The target, an addiction module antidote protein of the HigA family from Dyella telluris: MMLLSIHPQLRIDDDVPLRAPATVLQLDHMIPEALTVAQLARRSGIPAWHLHRLLTGQPLYAEEAFRLAAALHTSPLYWLMLQARHDLEKFRRESMPGGLGVHST

The starting design, a minibinder of 69 residues: SEEEIFRRFLEMVKEEGLLQDEEMEVLFRKAFNGFMEVAARGLSPEEILEVLKPDLRQLAKEGSFFLAQ

Here is the predicted structure of the unmutated complex.
């Protein structure tokens, strides 16, 4: 009965651009709902300074996932899955290009 | 135990048709671990699963989060 499709940001797929959780928050939720950071902060309980950090790419952890889910009427798992996917893809990029492993200090 | 809760969570994931390969299981484990960091602060194992169940149903209804189609 249900029509199912795959959200591109939840699949690990070479043909689909992987968007960071911050990009999904902004492009798929805040812009379509015309939400400012101040409005989202009041609705979610996440301080505005913290939302700004999330929007610049700071990792999204469990507290933010629960608060965003409540404010945006999504599931907390949605945000946690997005972050997990982003982290896994980052690991693959750092581990697979040339097989040399991570060169960071 | 947390592993027991995860196994029951995965059974719920399977029931919703969301556990399609090993990679999805890895993603669900990572997401579950994050979920437990918050939930363990005030919920019993049964309360955790009761919160996760409707969450999974919403993900399944949205359909756009996973393979299958």
């Amino acid at each position: 009965m249900m029509l199912l499709s795959i959200h591109p940001q939840l699949r690990i797929d070479d043909d689909v651009p992987l968007r960071a959780p911050a990009t999904v928050l902004q492009l798929d939720h805040m812009i379509p709902e015309a939400l400012t950071v101040a409005q989202l902060a009041r609705r979610s309980g996440i301080p505005a300074w913290h939302l700004h950090r999330l929007l610049t790419g700071q990792p999204l952890y469990a507290e933010e996932a629960f608060r965003l889910a409540a404010a945006l009427h999504t599931s907390p798992l949605y945000w946690l899955m997005l972050q997990a996917r982003h982290d896994l893809e980052k690991f693959r990029r750092e581990s697979m290009p040339g097989g040399l492993g991570v060169h960071s200090t | 135990s947390e592993e027991e809760i995860f196994r029951r969570f995965l059974e719920m994931v399977k029931e919703e048709g969301l556990l399609q390969d090993e990679e999805m299981e890895v993603l669900f484990r990572k997401a579950f671990n994050g979920f437990m960091e918050v939930a363990a602060r005030g919920l019993s194992p049964e309360e955790i699963l009761e919160v996760l169940k409707p969450d999974l149903r919403q993900l399944a209804k949205e359909g756009s989060f996973f393979l299958a189609q």

The site is mostly helical. The target's Phe66, Leu77, Tyr78, Leu80 and Met81 form a largely hydrophobic surface, bordered by Glu63, Arg85, Arg92 and a loop carrying Ser75. The binder meets it with its second and third helices. All structures and outcomes here come from computation, not measurement.

Each design is made from the best so far, called the incumbent, and compared with it. Replacements are always in the binder.

Q: What happens with Phe35→Asp and Gln69→Met?

A: Predicted binding is far weaker. Phe35, on helix 2, rests against target Phe66 and Pro76, while the terminal Gln69 only grazes target Leu3. The new design has no reliable bound model. A charge on that hydrophobic patch could be costly, but neither replacement is tested alone.

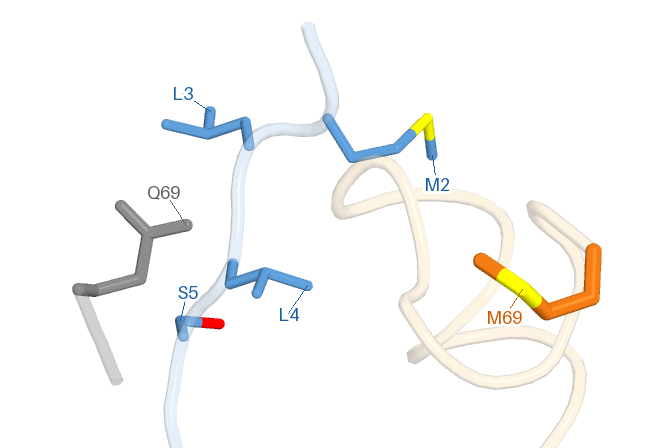
Gln69→Met near target Met2, Leu3, Leu4 and Ser5, with the old side chain gray, the new one orange and target residues blue. Here and below, any dashes link polar atoms that lie close in one sampled model; a bond that most other predictions lack is treated as absent in the text.

Q: How does a design with Leu27→Ala and Gln69→Asp fare?

A: Predicted affinity is about the same, so the incumbent stays. Leu27, on helix 2, lies against target Met81, Ala84, Arg85 and Leu88, which alanine scarcely reaches. Asp69 makes no lasting contact. The binder shifts and loses packing elsewhere too, so the contacts do not explain the tolerance.

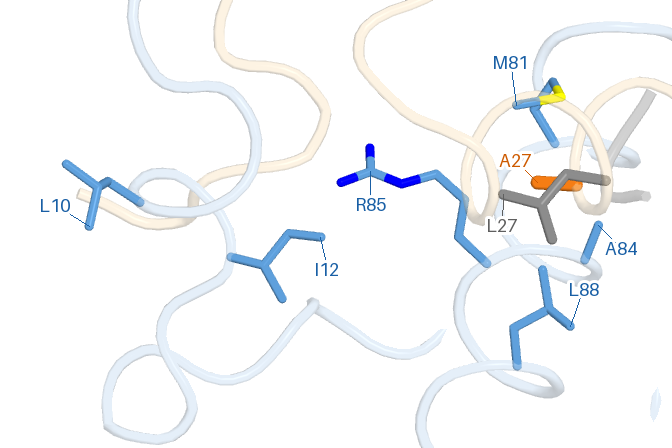
Leu27→Ala among target Met81, Ala84, Arg85 and Leu88.

Q: What does Phe28→Ile do?

A: It brings a large predicted loss. Phe28, on helix 2, presses on target Met81, and with isoleucine the binder cannot be placed with confidence. Aromatic rings pair well with methionine's sulfur, and a smaller, branched side chain probably cannot reproduce that fit.

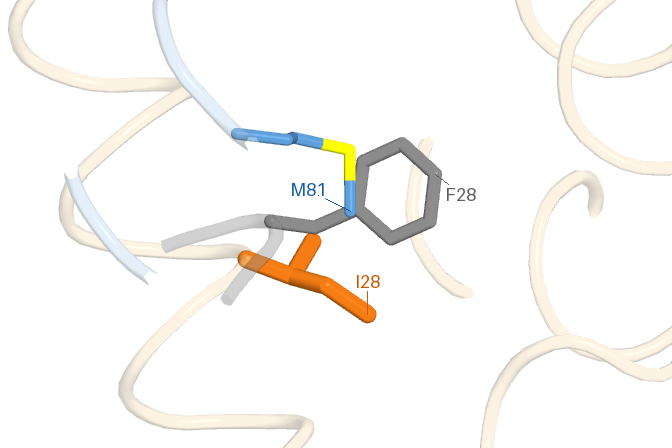
Phe28→Ile beside target Met81.

Q: What about Leu67→Tyr, at the end of helix 3?

A: Predicted binding is essentially unchanged, and the replacement is not kept. Leucine touches target Arg11, whereas tyrosine meets Ile12. As the binder shifts, its Gln58 gains target Ser75 and its Phe35 leaves target Pro76, apparently an even trade.

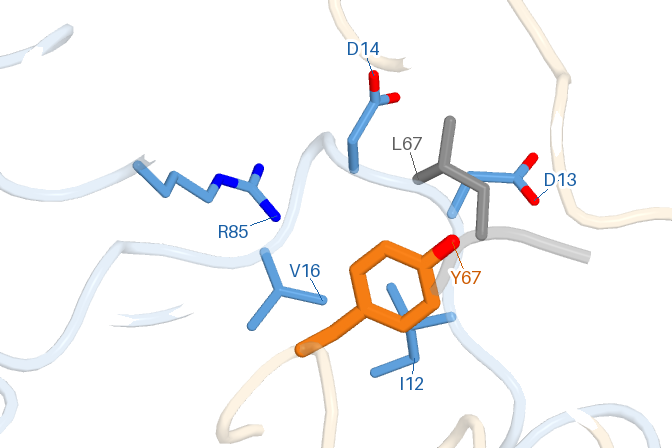
Leu67→Tyr near target Ile12, Asp13, Asp14 and Arg85.

Q: What follows from Asp55→Tyr?

A: The design is expected to be a much weaker binder. Asp55, on helix 3, hydrogen-bonds to target Ser75 and to the backbone of Leu77, where a target helix begins. No dependable complex emerges with tyrosine. A carboxylate suits the exposed backbone amides at a helix start, and a bulky neutral ring is probably a poor substitute.

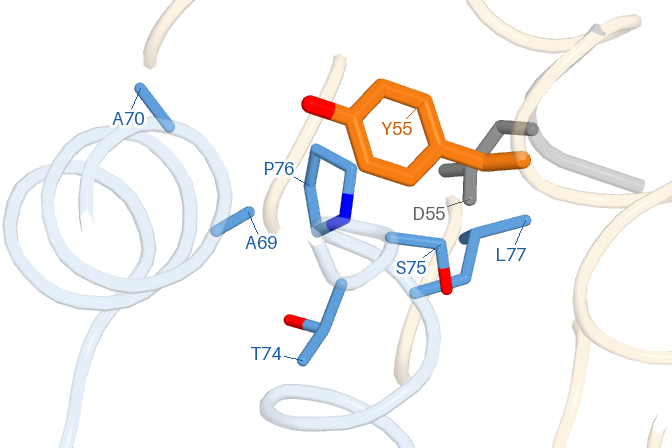
Asp55→Tyr beside target Ser75, Pro76 and Leu77.

Q: What do Val51→Glu and Asp55→Glu do together?

A: They give a predicted gain, and this design becomes the incumbent. Position 51, also on helix 3, has no steady hold on the target before or after. Glu55 keeps the hydrogen bond to target Ser75 and the packing against Leu77, but not the bond to its backbone. The binder shifts, and its Leu27 leaves target Met81. These contacts do not explain the gain, and neither replacement can be credited alone.

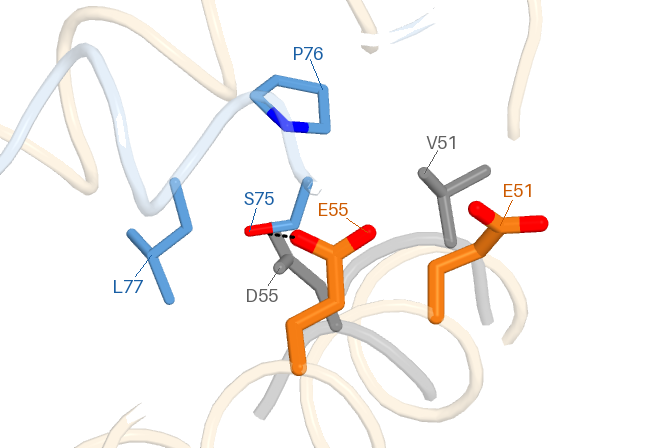
Asp55→Glu and Val51→Glu with target Ser75, Pro76 and Leu77.

Q: And Val26→Gln with Phe28→Asp?

A: Predicted affinity is far lower. Val26, on helix 2, makes no steady target contact, while Phe28 covers target Met81. The new design's placement is uncertain. Trading that ring for a charge plausibly hurts, in line with the isoleucine result, though Gln26 may contribute.

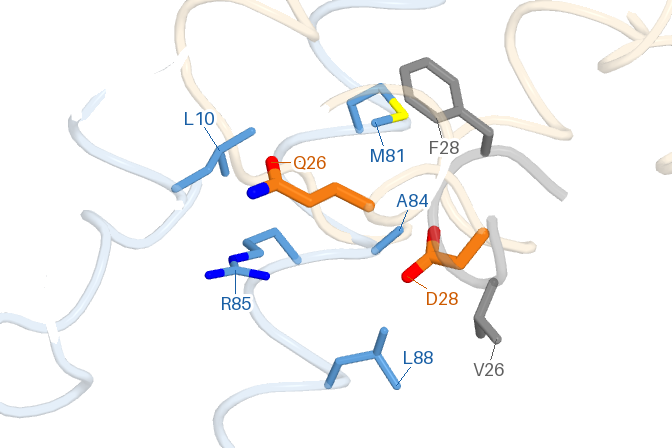
Phe28→Asp and Val26→Gln with target Met81, Ala84, Arg85 and Leu88.

Q: What is the effect of Ala31→Val?

A: The design is predicted to bind more tightly and becomes the incumbent. On helix 2, alanine touches target Leu80 and Met81, and valine reaches Leu77 as well, probably filling spare hydrophobic space. In the shifted pose, binder Leu27 regains target Met81, binder Phe35 moves from target Pro76 to Leu77, and binder Glu55 picks up Pro76.

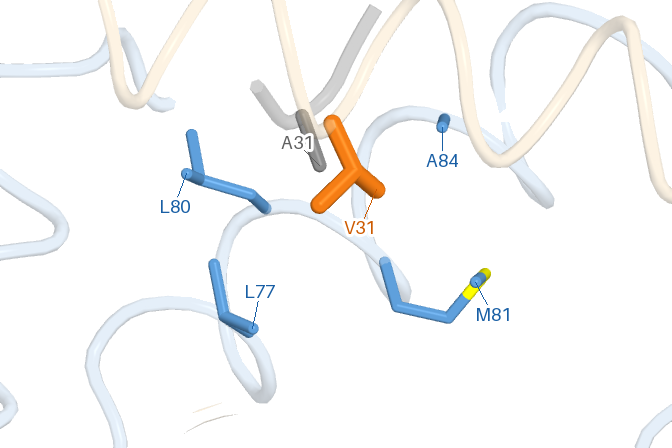
Ala31→Val among target Leu77, Leu80, Met81 and Ala84.

Q: How do Phe28→His and Val38→Ala fare?

A: The pair produces a large predicted loss. In the incumbent, Phe28 meets target Met81, and Val38, farther along helix 2, meets target Ala62 and Phe66. No trustworthy pose remains. Histidine is more polar and alanine smaller than the residues they replace, so either could weaken hydrophobic packing.

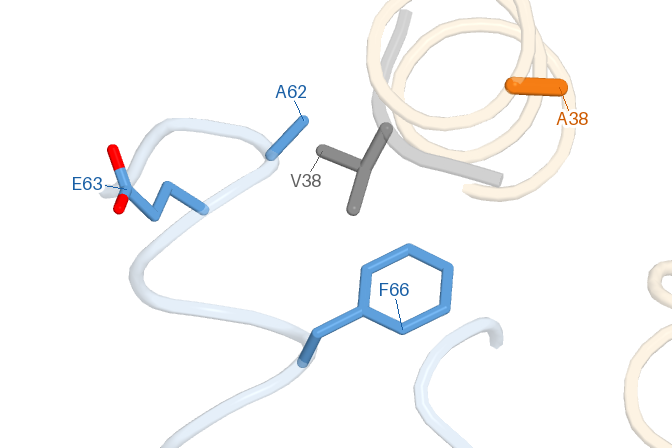
Val38→Ala beside target Ala62, Glu63 and Phe66.

Q: What comes of Glu23→Arg with Leu52→Phe?

A: This design is predicted to bind far more weakly. Glu23, on helix 2, only brushes target Ile12, Leu88 and Arg92 in the incumbent, and Leu52, on helix 3, sits against target Leu77. The new complex cannot be modelled reliably. Repulsion from Arg92 and crowding at Leu77 are both possible causes.

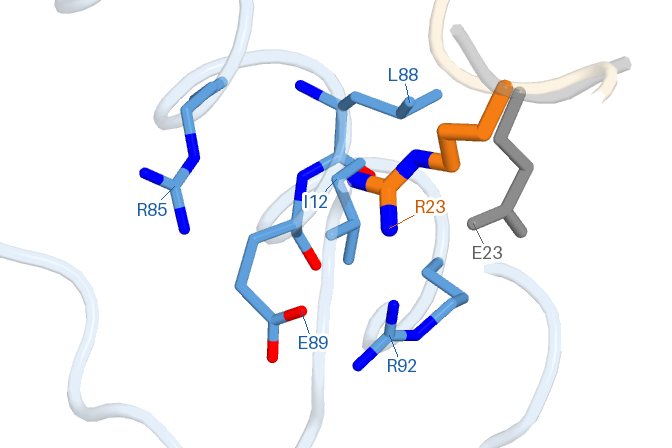
Glu23→Arg near target Ile12, Leu88, Glu89 and Arg92.

Q: What does Phe66→Tyr do on the binder's third helix?

A: Predicted affinity hardly moves, and the incumbent stands. Phenylalanine nestles among target Leu10, Tyr78, Met81 and Leu82, whereas tyrosine holds no steady contact. The pose shifts, and binder Phe65 also leaves target Tyr78. The contacts do not show why this costs so little.

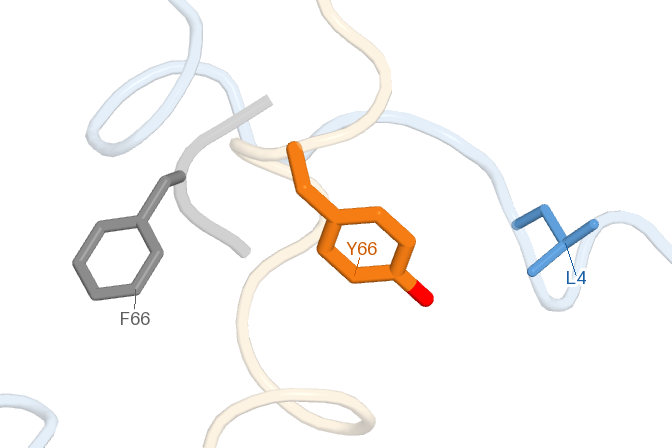
Binder Phe66→Tyr with target Leu4.

Q: What about Leu27→Met?

A: Predicted binding is weaker. Methionine keeps leucine's contacts with target Met81, Ala84, Arg85 and Leu88, but loses the one it now has with Ile12. Since alanine is tolerated in an earlier paired design, lost contact alone is an unconvincing reason. A longer, more flexible chain may be harder to accommodate.

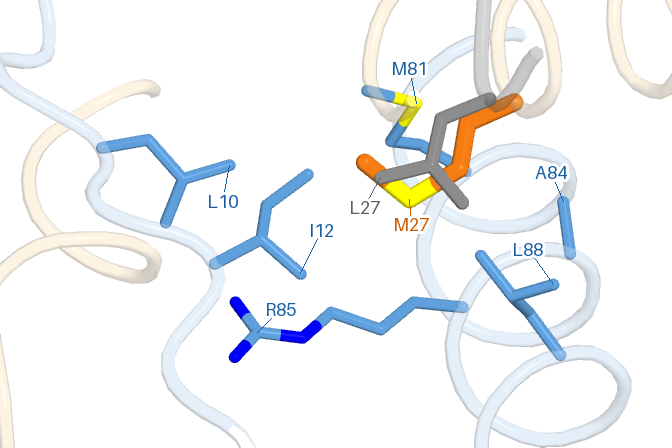
Leu27→Met among target Ile12, Met81, Ala84, Arg85 and Leu88.

Q: How does the binder respond to Phe66→Leu?

A: There is no clear predicted change, so phenylalanine stays. Leucine retains target Tyr78 and Leu82 but gives up Leu10 and Met81. Binder Val38 gains target Glu63, and binder Phe65 loses target Tyr78. Together with the tyrosine result, this suggests that position 66 matters less than its packing implies.

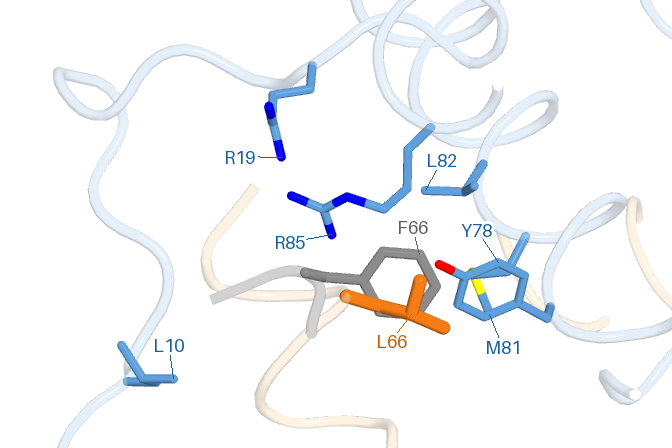
Binder Phe66→Leu among target Leu10, Tyr78, Met81 and Leu82.

Q: What happens with Leu27→Lys?

A: A much weaker binder is expected. Leucine lies along target Ile12, Met81, Ala84, Arg85 and Leu88, and lysine yields no convincing bound arrangement. It is long and flexible like methionine, and its positive charge probably sits badly among nonpolar groups beside Arg85.

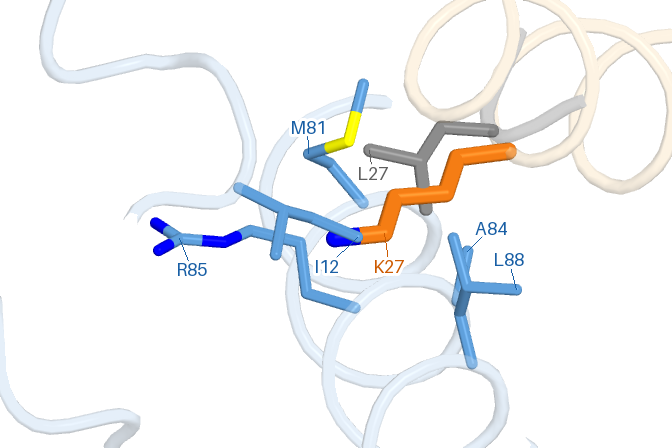
Leu27→Lys among target Ile12, Met81, Ala84, Arg85 and Leu88.

Q: What do Val31→Gly and Ser64→Glu do?

A: Predicted affinity is much lower. Val31 fits against target Leu77, Leu80 and Met81, while Ser64, on helix 3, has no steady partner in the incumbent. The new pose is unresolved. Glycine removes the packing side chain and may loosen helix 2, though an effect of Glu64 cannot be excluded.

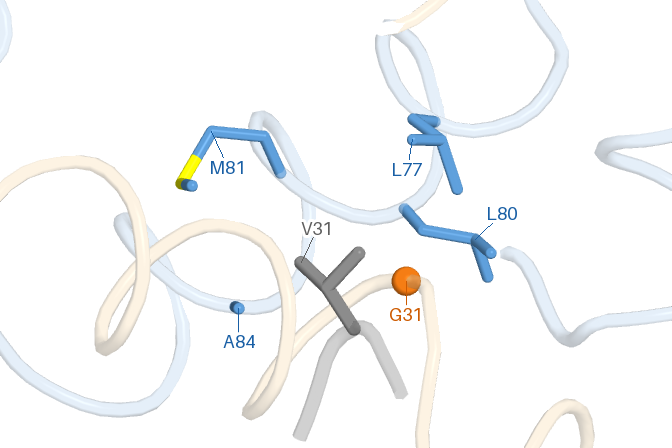
Val31→Gly beside target Leu77, Leu80, Met81 and Ala84.

Q: And Val38→Tyr?

A: The result is a predicted loss. Tyrosine keeps valine's contacts with target Ala62 and Phe66 and adds Glu63, but binder Phe35 comes away from target Leu77. The larger ring may gain contact at the rim at the expense of more central packing.

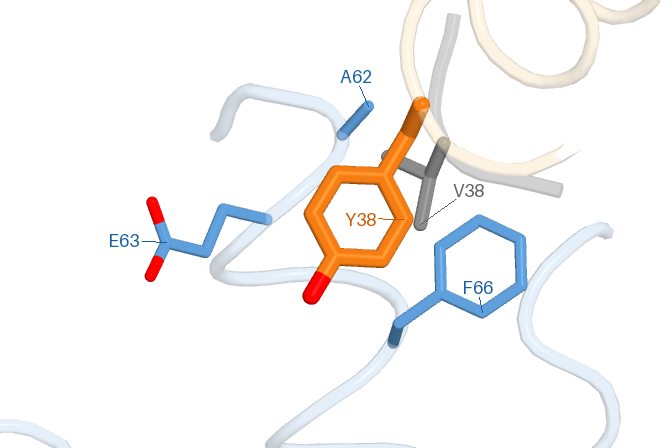
Val38→Tyr beside target Ala62, Glu63 and Phe66.

Q: What follows from Gly34→Pro?

A: The design is predicted to bind much more weakly. Gly34 only skims target Ala62, Phe66 and Leu80, and with proline the binder has no well-defined position. Lacking a backbone amide hydrogen, proline probably distorts helix 2 between the binder's Val31 and Phe35.

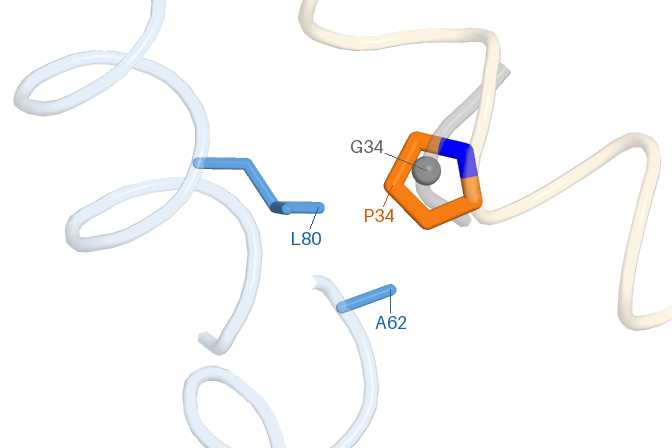
Gly34→Pro near target Ala62 and Leu80.

Q: How does Phe28→Leu fare alongside Gln58→Lys?

A: Predicted binding is far weaker. Phe28 contacts target Met81, and Gln58, on helix 3, contacts target Ser75. The new contacts cannot be read with confidence. Lys58 may share the blame, but the outcome matches the other designs that lack Phe28.

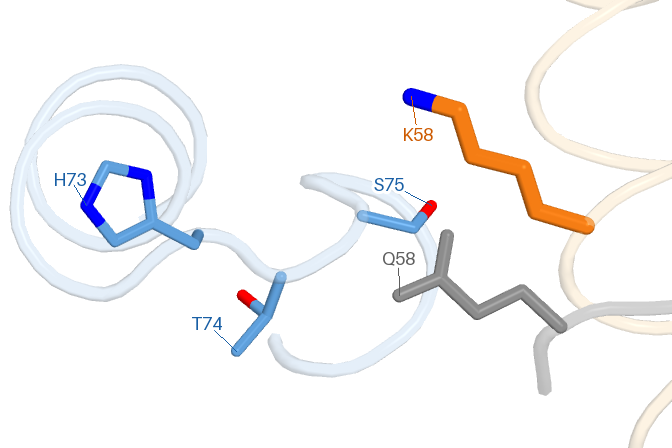
Gln58→Lys beside target His73, Thr74 and Ser75.

Q: What is the effect of Leu67→Phe?

A: Predicted affinity is higher, making this design the incumbent. Leucine by now lies against target His7 and Leu10, whereas phenylalanine, in a shifted pose, settles on Met81. A ring against methionine may explain the gain. Being aromatic is apparently not enough, since tyrosine, tried on the starting design, meets target Ile12 instead with no predicted benefit.

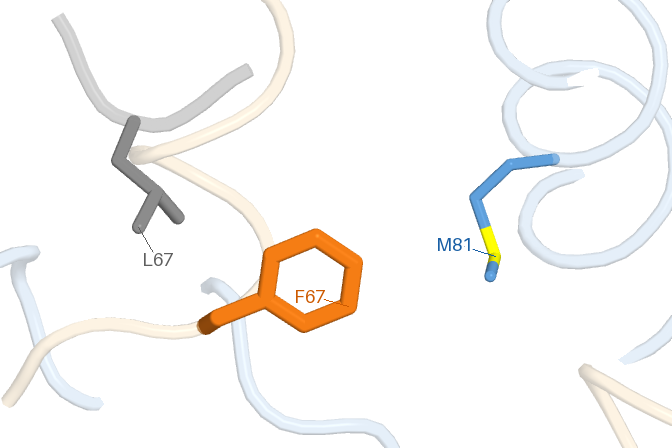
Leu67→Phe beside target Met81.

The best design overall carries Ala31→Val, Val51→Glu, Asp55→Glu and Leu67→Phe. Its interface is confidently modelled, and it is predicted to bind far more tightly than the starting design.

Its sequence: SEEEIFRRFLEMVKEEGLLQDEEMEVLFRKVFNGFMEVAARGLSPEEILEELKPELRQLAKEGSFFFAQ

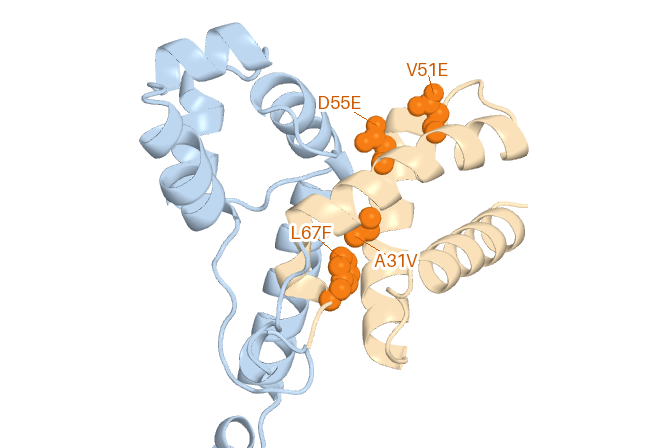
The final complex, with the target pale blue, the binder pale orange and the side chains that differ from the start as orange spheres.

The predictions favor a hydrophobic binder face over target Leu77, Leu80 and Met81. On helix 2, that means phenylalanine at 28 against Met81, valine rather than alanine at 31, and leucine rather than methionine or lysine at 27. Binder Phe35 and a compact Val38 cover target Phe66. On helix 3, binder Leu52 and Leu59 meet target Leu77, although neither is tested alone, and phenylalanine at 67 adds a ring against target Met81.

At the polar edge, the predictions favor an acidic side chain at 55 that hydrogen-bonds to target Ser75, with glutamate's advantage seen only alongside Glu51. Binder position 66 tolerates leucine or tyrosine. The predictions argue against replacing Phe28, putting charge on the hydrophobic face, placing tyrosine at 38 or 55, and introducing proline, or probably another glycine, into helix 2.